# Side-chain variants of a minibinder against a bacterial acyltransferase

The target is 1-acyl-sn-glycerol-3-phosphate acyltransferase from Mycobacteriales, an enzyme of phospholipid synthesis.

Target sequence: MHVRTRLAYALCRYILIGPALVVWARPRIAGREHLPTRGPVIVAANHLSVLDSFYLALAARRPVTFLAKREYFERPGPVGRLQRWFFLTLGQIPVDRRGGTEASSALRRAVEILNDGGAWGIHPEGTRSPDGRMYRGRTGAVRVALITGAPLVPVAISGTGRADGRSSGRRRVTIDILPALDLRSGYVDEDRIRVLTDELMATICERSGQSYIDEYARRWTSGDERPGAA

Starting minibinder, 83 residues: MKKKYKTPEEFFEENKEELLELAKKFLKKKGFGKFSENAYVTLIMMILSAIFKNKKESLEDFDSLSLELYKYIIKKYGLKNKI

Predicted complex (target, then binder):
């Protein structure tokens, strides 16, 4: 874990962002005993809001590093420079998801985080939900967990969902950290990887209360530009 | 010389030492630290399962390292596959 990232995590959690999130959202956090405080761990969560990674970091009491779309780090001007500083300081790592070379970079960085004893965060749906429903999960989290042996801890987030301009007053954010999936049994094959991924999504979905759509979110909206419709 | 294998497990057992050494070389070349023996077996079995089941959807979830190893194994062992 990079020393600068740990300092920035503490500053944001306890002084800057954490208190504001607690006061405004009053999040309910449960199941922290399921998330190791040290050592490699994969944190897999549904994705409803750009704020999900901040709520996960608050709930986890340790930095959780996500791989974020590179364009978040390349905004021009002083505002862009501040934004880049902010995301890098909070442990967000830029990746470009175009082409195979950039996909290799994302996996390599995930494994580097885990080999350093860090927490790697992933949203298996691959994009923010466009409509608040849960979509079919990609298998990357399970594959990395099987390769590295790191625990795969599901987290259900609710209350951060898409606002259709109808929200008024406070909404209760709930973050449920769930027991790690049991990945130790059986032979590794593609059917089992799919089953484990579906089990991961079902575990999260049951707790988050989302309706489930058994199809991938639309591919042109992978990353943060615009969510596709099912 | 091209032997037909019915399962990825059969193929792995017939070529175990060579496959494990290949995985170790690929990970080392890409700058990864050492993994446990189980990690290497796991990576290879994922790849062999993808080859034998001809699952194009699985390839979309592969990282470029795994995809590179997938293509290399197909070529080296003469396994027919549409990529």
């Amino acid at each position: 874990m990079h020393v600068r990232t740990r300092l920035a995590y503490a500053l944001c959690r306890y002084i800057l962002i954490g208190p504001a999130l607690v006061v405004w959202a009053r999040p309910r956090i449960a199941g922290r005993e399921h998330l190791p405080t040290r050592g490699p761990v994969i944190v897999a969560a549904n994705h409803l809001s750009v704020l999900d990674s901040f709520y996960l970091a608050l709930a986890a009491r340790r930095p959780v590093t996500f791989l974020a779309k590179r364009e978040y780090f390349e905004r021009p001007g002083p505002v862009g420079r501040l934004q880049r500083w902010f995301f890098l300081t909070l442990g967000q790592i830029p990746v470009d998801r175009r082409g195979g070379t950039e996909a290799s970079s994302a996996l390599r960085r995930a494994v580097e985080i885990l080999n350093d004893g860090g927490a790697w965060g992933i949203h298996p749906e691959g994009t923010r939900s466009p409509d608040g429903r849960m979509y079919r999960g990609r298998t990357g989290a399970v594959r990395v967990a099987l390769i590295t042996g790191a625990p795969l801890v599901p987290v259900a987030i609710s209350g951060t969902g898409r606002a259709d301009g109808r929200s008024s007053g406070r909404r209760r954010v709930t973050i449920d950290i769930l027991p790690a999936l049991d990945l130790r049994s059986g032979y590794v094959d593609e059917d089992r990887i799919r089953v484990l991924t579906d089990e991961l999504m079902a575990t999260i979905c049951e707790r988050s209360g989302q309706s489930y759509i058994d199809e991938y979110a639309r591919r042109w909206t992978s990353g943060d530009e615009r969510p596709g419709a099912a | 010389m091209k032997k037909k294998y019915k399962t990825p497990e059969e193929f792995f057992e017939e070529n175990k030492e060579e496959l494990l050494e290949l995985a170790k070389k690929f990970l080392k070349k890409k700058g990864f630290g050492k993994f446990s023996e189980n990690a290497y077996v796991t990576l290879i079995m994922m790849i062999l399962s993808a080859i034998f089941k001809n699952k194009k959807e699985s390839l979309e979830d592969f990282d470029s390292l795994s995809l590179e190893l997938y293509k290399y194994i197909i070529k080296k062992y003469g396994l027919k596959n549409k990529i």

The site combines nonpolar helical residues of the target (L107, V111, L146, I147), the arginines R138 and R143, and an acidic stretch (D189, E190, D191). Binding has not been measured, so every structure and outcome here is a computed prediction. Each variant is compared with the parent sequence, meaning the best design up to that point.

## 1. Positions 61 and 63

The predicted binding verdict for D to S at both positions 61 and 63 is greatly worsened. In the parent, binder D61 forms a salt bridge with target R138 and hydrogen bonds to T139, while binder D63 rests against target L107. With two short, neutral serines, the binder cannot be placed reliably.

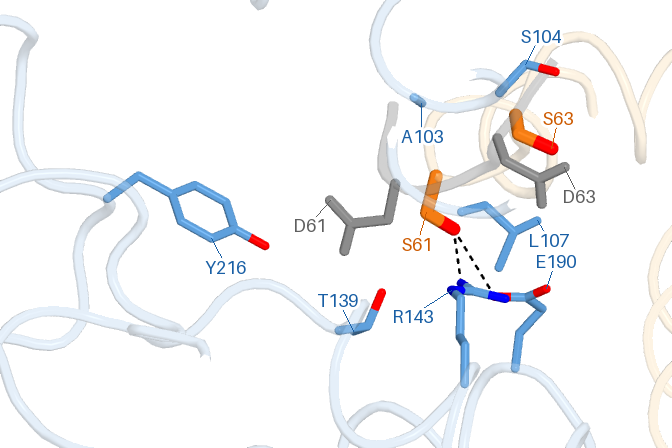
D to S at positions 61 and 63, with old side chains gray, new ones orange and target residues, including L107 and T139, blue. Here and below, any dashes link polar atoms that lie close in one sampled model; only those that persist from model to model count as bonds in the text.

## 2. Position 61

Introducing D to G at position 61 is expected to lower binding sharply. Glycine has no side chain to pair with target R138, and the binding arrangement becomes uncertain even with binder D63 present. The lost carboxylate is a likely cause, although glycine may also loosen the binder's third helix.

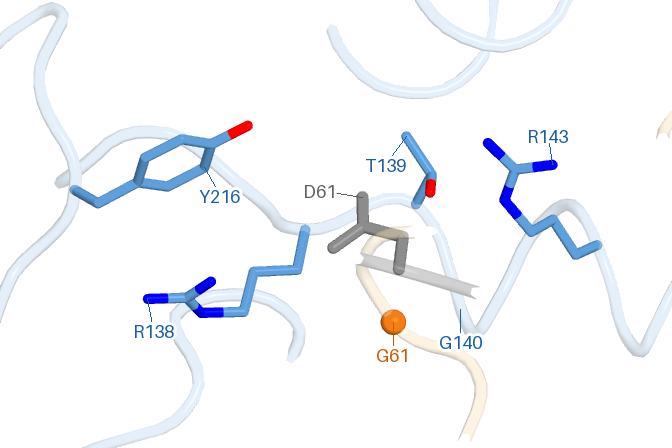
D to G at position 61, near target R138 and T139.

## 3. Position 38

In modelled binding, N to K at position 38 makes the binder far superior to the parent sequence. Neither side chain, on the second helix, keeps a consistent contact with the target, so direct contacts do not explain the gain. Elsewhere, binder F32 and F62 now reach target L107 and binder K55 meets E190, while binder E57 loses its salt bridge to R136 and S58 releases E190. The mutation is carried forward.

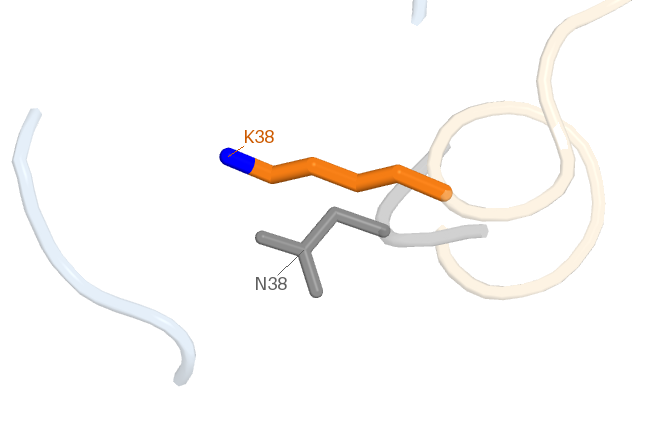
N to K at position 38, with no target residue close enough to draw.

## 4. Position 62

The variant with F to N at position 62 is computed to be highly detrimental. The ring, on the third helix, lies against target L107, G140, R143, V144 and I147. Small, polar asparagine probably cannot cover this largely nonpolar patch, and no dependable complex emerges.

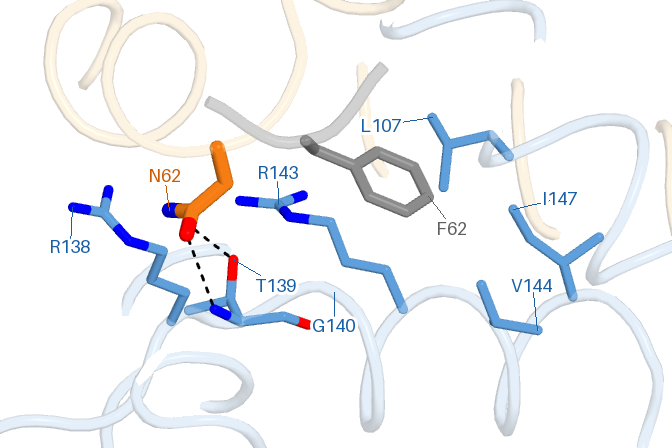
F to N at position 62, among target L107, R143, V144 and I147.

## 5. Position 65

For L to S at position 65, the predicted binding verdict is worsened. Leucine, on the fourth helix, only grazes target E102 and S105, and serine makes no lasting contact. Although some contacts form elsewhere, binder F62 loses target L107 and G140, which suggests that leucine helps to position the ring.

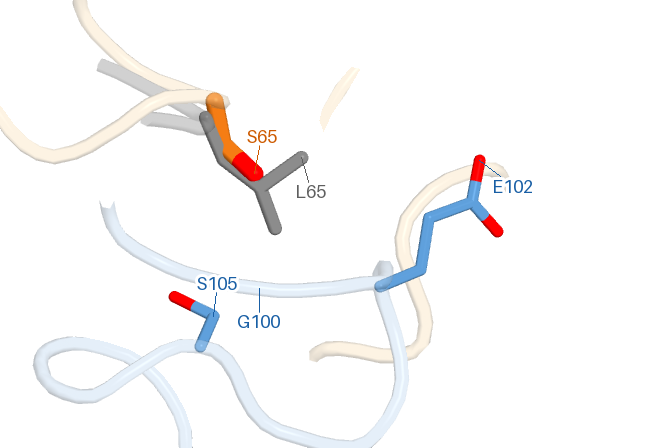
L to S at position 65, near target E102 and S105.

## 6. Positions 49 and 65

Introducing S to H at position 49 and L to T at position 65 is predicted to lower binding greatly. On the second helix, histidine touches target V188 and D189 but lacks serine's hydrogen bond to the E190 backbone. Threonine gains a hydrogen bond to target S104, yet binder F62 again loses L107 and G140. Either mutation could be responsible.

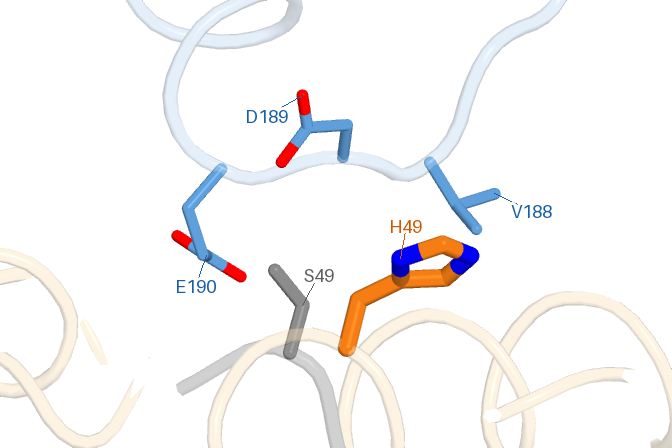
S to H at position 49, beside target V188, D189 and E190.

## 7. Positions 61 and 63

With K38 now in place, D to S at positions 61 and 63 makes the binder far inferior to the parent sequence in predicted binding. In this parent, binder D61 pairs with target R138, and loop residue D63 hydrogen bonds to target S105 and the backbone of A106 and L107. The serines again leave placement uncertain, presumably because they lack the charge and reach for these interactions.

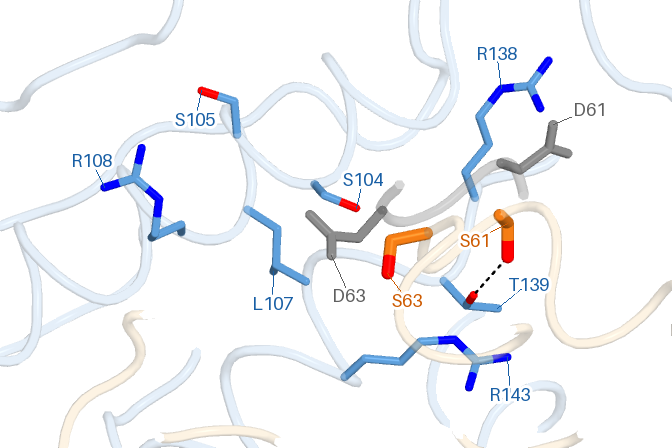
D to S at positions 61 and 63, near target S105, L107 and R138.

## 8. Positions 31 and 50

The variant with G to M at position 31 and A to Y at position 50 is predicted to be strongly detrimental. Binder G31 sits in a loop skimming target R108, and A50, on the second helix, lies against target E190. The variant has no trustworthy bound structure. Added bulk may crowd either site, but the two effects cannot be separated.

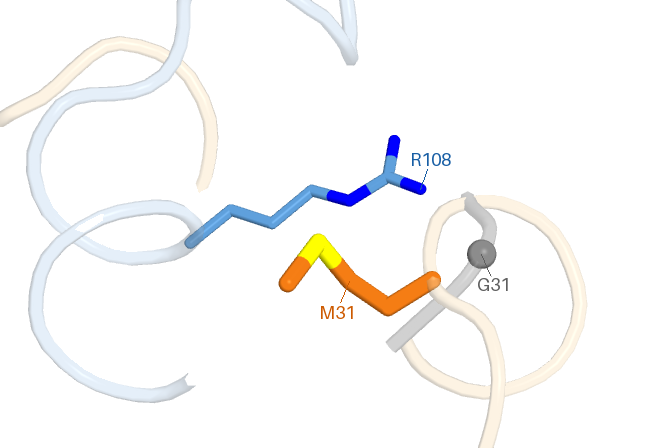
G to M at position 31, overlaid on the parent's pose beside target R108.

## 9. Position 46

The computed binding verdict for M to R at position 46 is much worsened. Methionine extends from the second helix to target R143, I147 and I193. Arginine would bring a positive charge between two isoleucines and beside another arginine, which may explain why the binder finds no settled position.

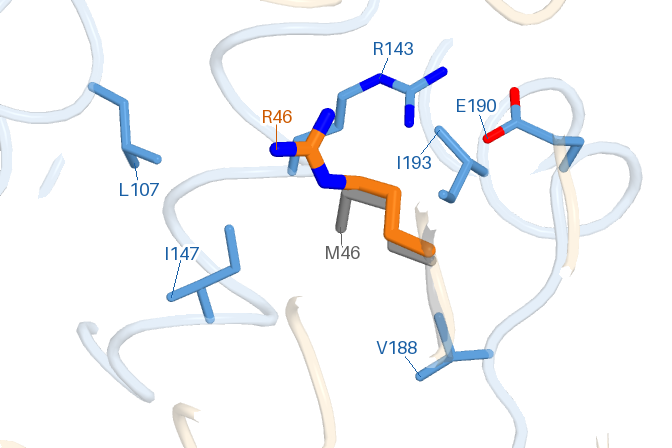
M to R at position 46, overlaid on the parent's pose near target R143, I147 and I193.

## 10. Position 49

Introducing S to V at position 49 is expected to lower binding steeply. Serine touches target D189 and hydrogen bonds to the E190 backbone, whereas valine yields no reliable complex. Both valine and the earlier histidine remove a small hydroxyl side chain, so size and hydrogen bonding may both matter.

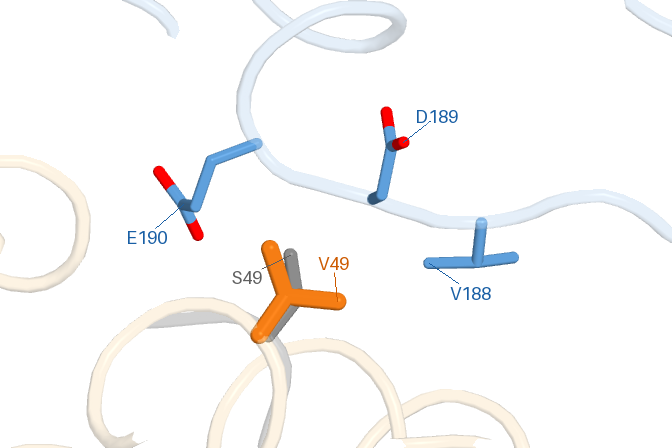
S to V at position 49, overlaid on the parent's pose near target D189 and E190.

## 11. Positions 53 and 68

In modelled binding, K to R at position 53 with E to D at position 68 leaves the binder on par with the parent sequence. Lysine, on the second helix, bridges to target D189 and D191, while arginine keeps the D191 bridge and leans on E190. The retained charge plausibly suffices. Position 68 loses only a faint contact with target G100, and neither mutation is kept.

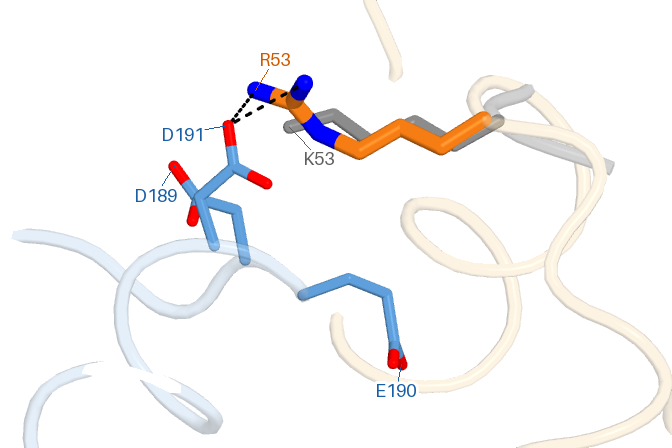
K to R at position 53, facing target D189, E190 and D191.

## 12. Position 68

The variant with E to H at position 68 is computed to be inconsequential. Glutamate, on the fourth helix, merely brushes target G100, and histidine has no persistent partner, so the position appears peripheral. Binder S49 gains a hydrogen bond to target D189 without evident benefit, and the parent stays.

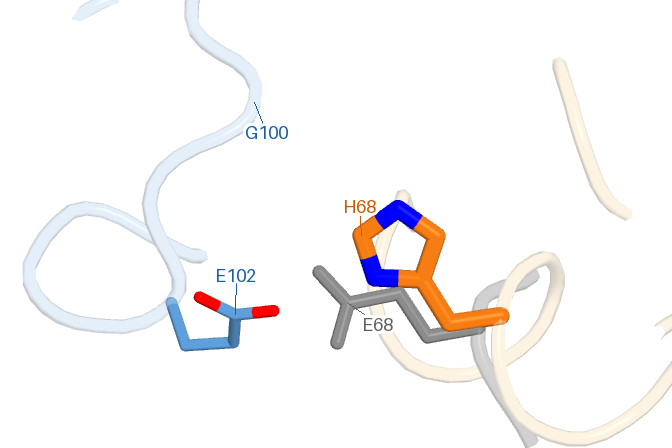
E to H at position 68, near target G100 and E102.

## 13. Positions 61 and 63

For D to I at position 61 with D to S at position 63, the predicted binding verdict is severely worsened. Isoleucine cannot form the salt bridge to target R138, serine may not sustain the hydrogen bonds around target S105, and the complex is poorly defined. A larger nonpolar residue at 61 thus does not rescue the loss of both aspartates.

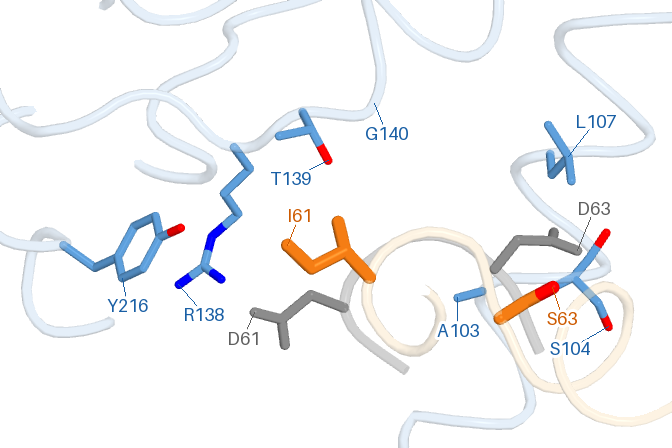
D to I at position 61 and D to S at position 63, near target L107, R138 and T139.

## 14. Positions 32 and 59

Introducing F to E at position 32 and L to W at position 59 is predicted to lower binding drastically. Binder F32 reaches from a loop to target L107 and R108, while L59, on the third helix, hardly meets R143. The variant cannot be positioned with confidence. A charge replacing the ring, the bulk of tryptophan, or both could account for this.

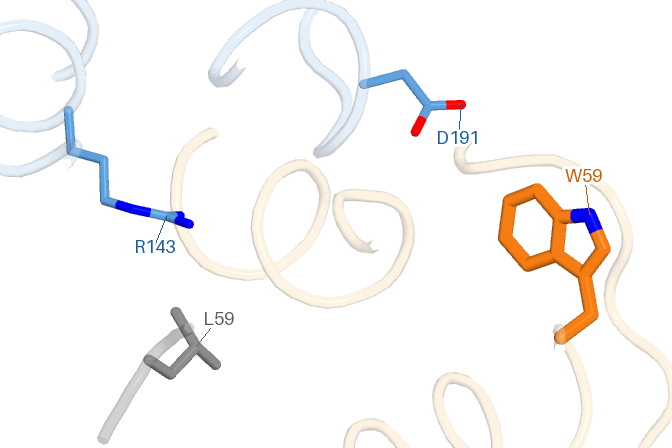
L to W at position 59, overlaid on the parent's pose near target R143 and D191.

## 15. Position 43

In predicted binding, L to V at position 43 leaves the binder level with the parent sequence. On the second helix, leucine lightly touches target I147, and valine sits against it more fully. Either nonpolar side chain seems adequate, and leucine is retained.

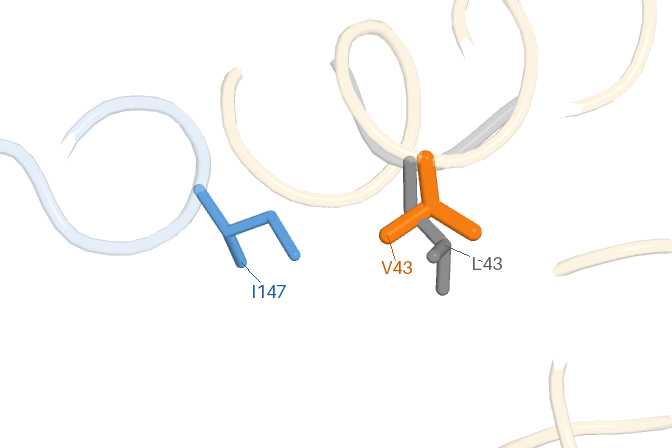
L to V at position 43, beside target I147.

## 16. Positions 39 and 55

The variant with A to S at position 39 and K to R at position 55 is computed to be beneficial. Where alanine on the second helix rests against target I147, serine hydrogen bonds to that residue's backbone. In the following loop, arginine keeps lysine's contact with target E190 and adds a salt bridge to D191. Either new polar interaction may contribute, and both mutations are carried forward.

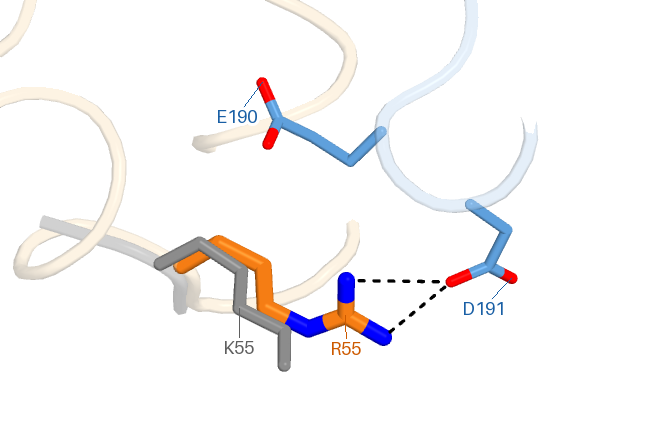
K to R at position 55, facing target E190 and D191.

## 17. Positions 42 and 62

The predicted binding verdict for T to I at position 42 with F to A at position 62 is greatly worsened. Isoleucine, on the second helix, keeps threonine's contacts with target L146 and I147 and adds V188. Alanine only skims the surface that the ring covered, and the binder shifts. Variant 4 points to the missing ring as the likelier cause, though position 42 is not tested alone.

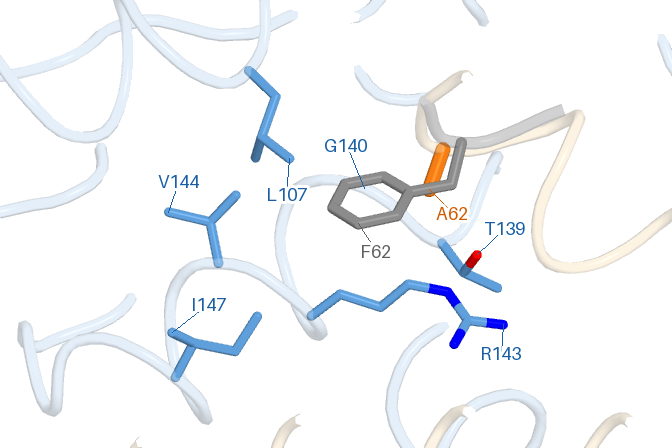
F to A at position 62, among target L107, G140, R143 and I147.

## The best design and what the target favors

The best design is variant 16, which ranks far above the start in predicted binding. It carries N to K at position 38, A to S at position 39 and K to R at position 55.

Final sequence: MKKKYKTPEEFFEENKEELLELAKKFLKKKGFGKFSEKSYVTLIMMILSAIFKNRKESLEDFDSLSLELYKYIIKKYGLKNKI

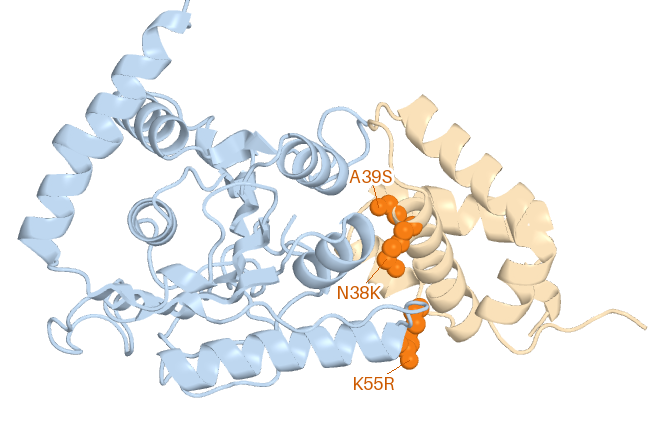
The final complex, with the target pale blue, the binder pale orange and side chains that differ from the start as orange spheres.

The predictions favor a nonpolar center, with binder F62 and M46 covering the region around target R143 and I147, and F32 meeting L107. Around it they favor complementary polar groups: aspartate at 61 for target R138, aspartate at 63 for S105 and the nearby backbone, serine at 49 for the E190 backbone, and positive residues at 53 and 55 for the acidic stretch. Serine at 39 with arginine at 55 is preferred as a pair. Lysine at 38 and leucine at 65 appear to help indirectly, while positions 43 and 68 tolerate the changes tried.

The predictions argue against removing the ring at 62, placing a positive charge at 46, or giving up the carboxylate at 61 or the small hydroxyl at 49. Added bulk at 31, 50 or 59 and a negative charge at 32 are also suspect, although that evidence comes only from paired mutations.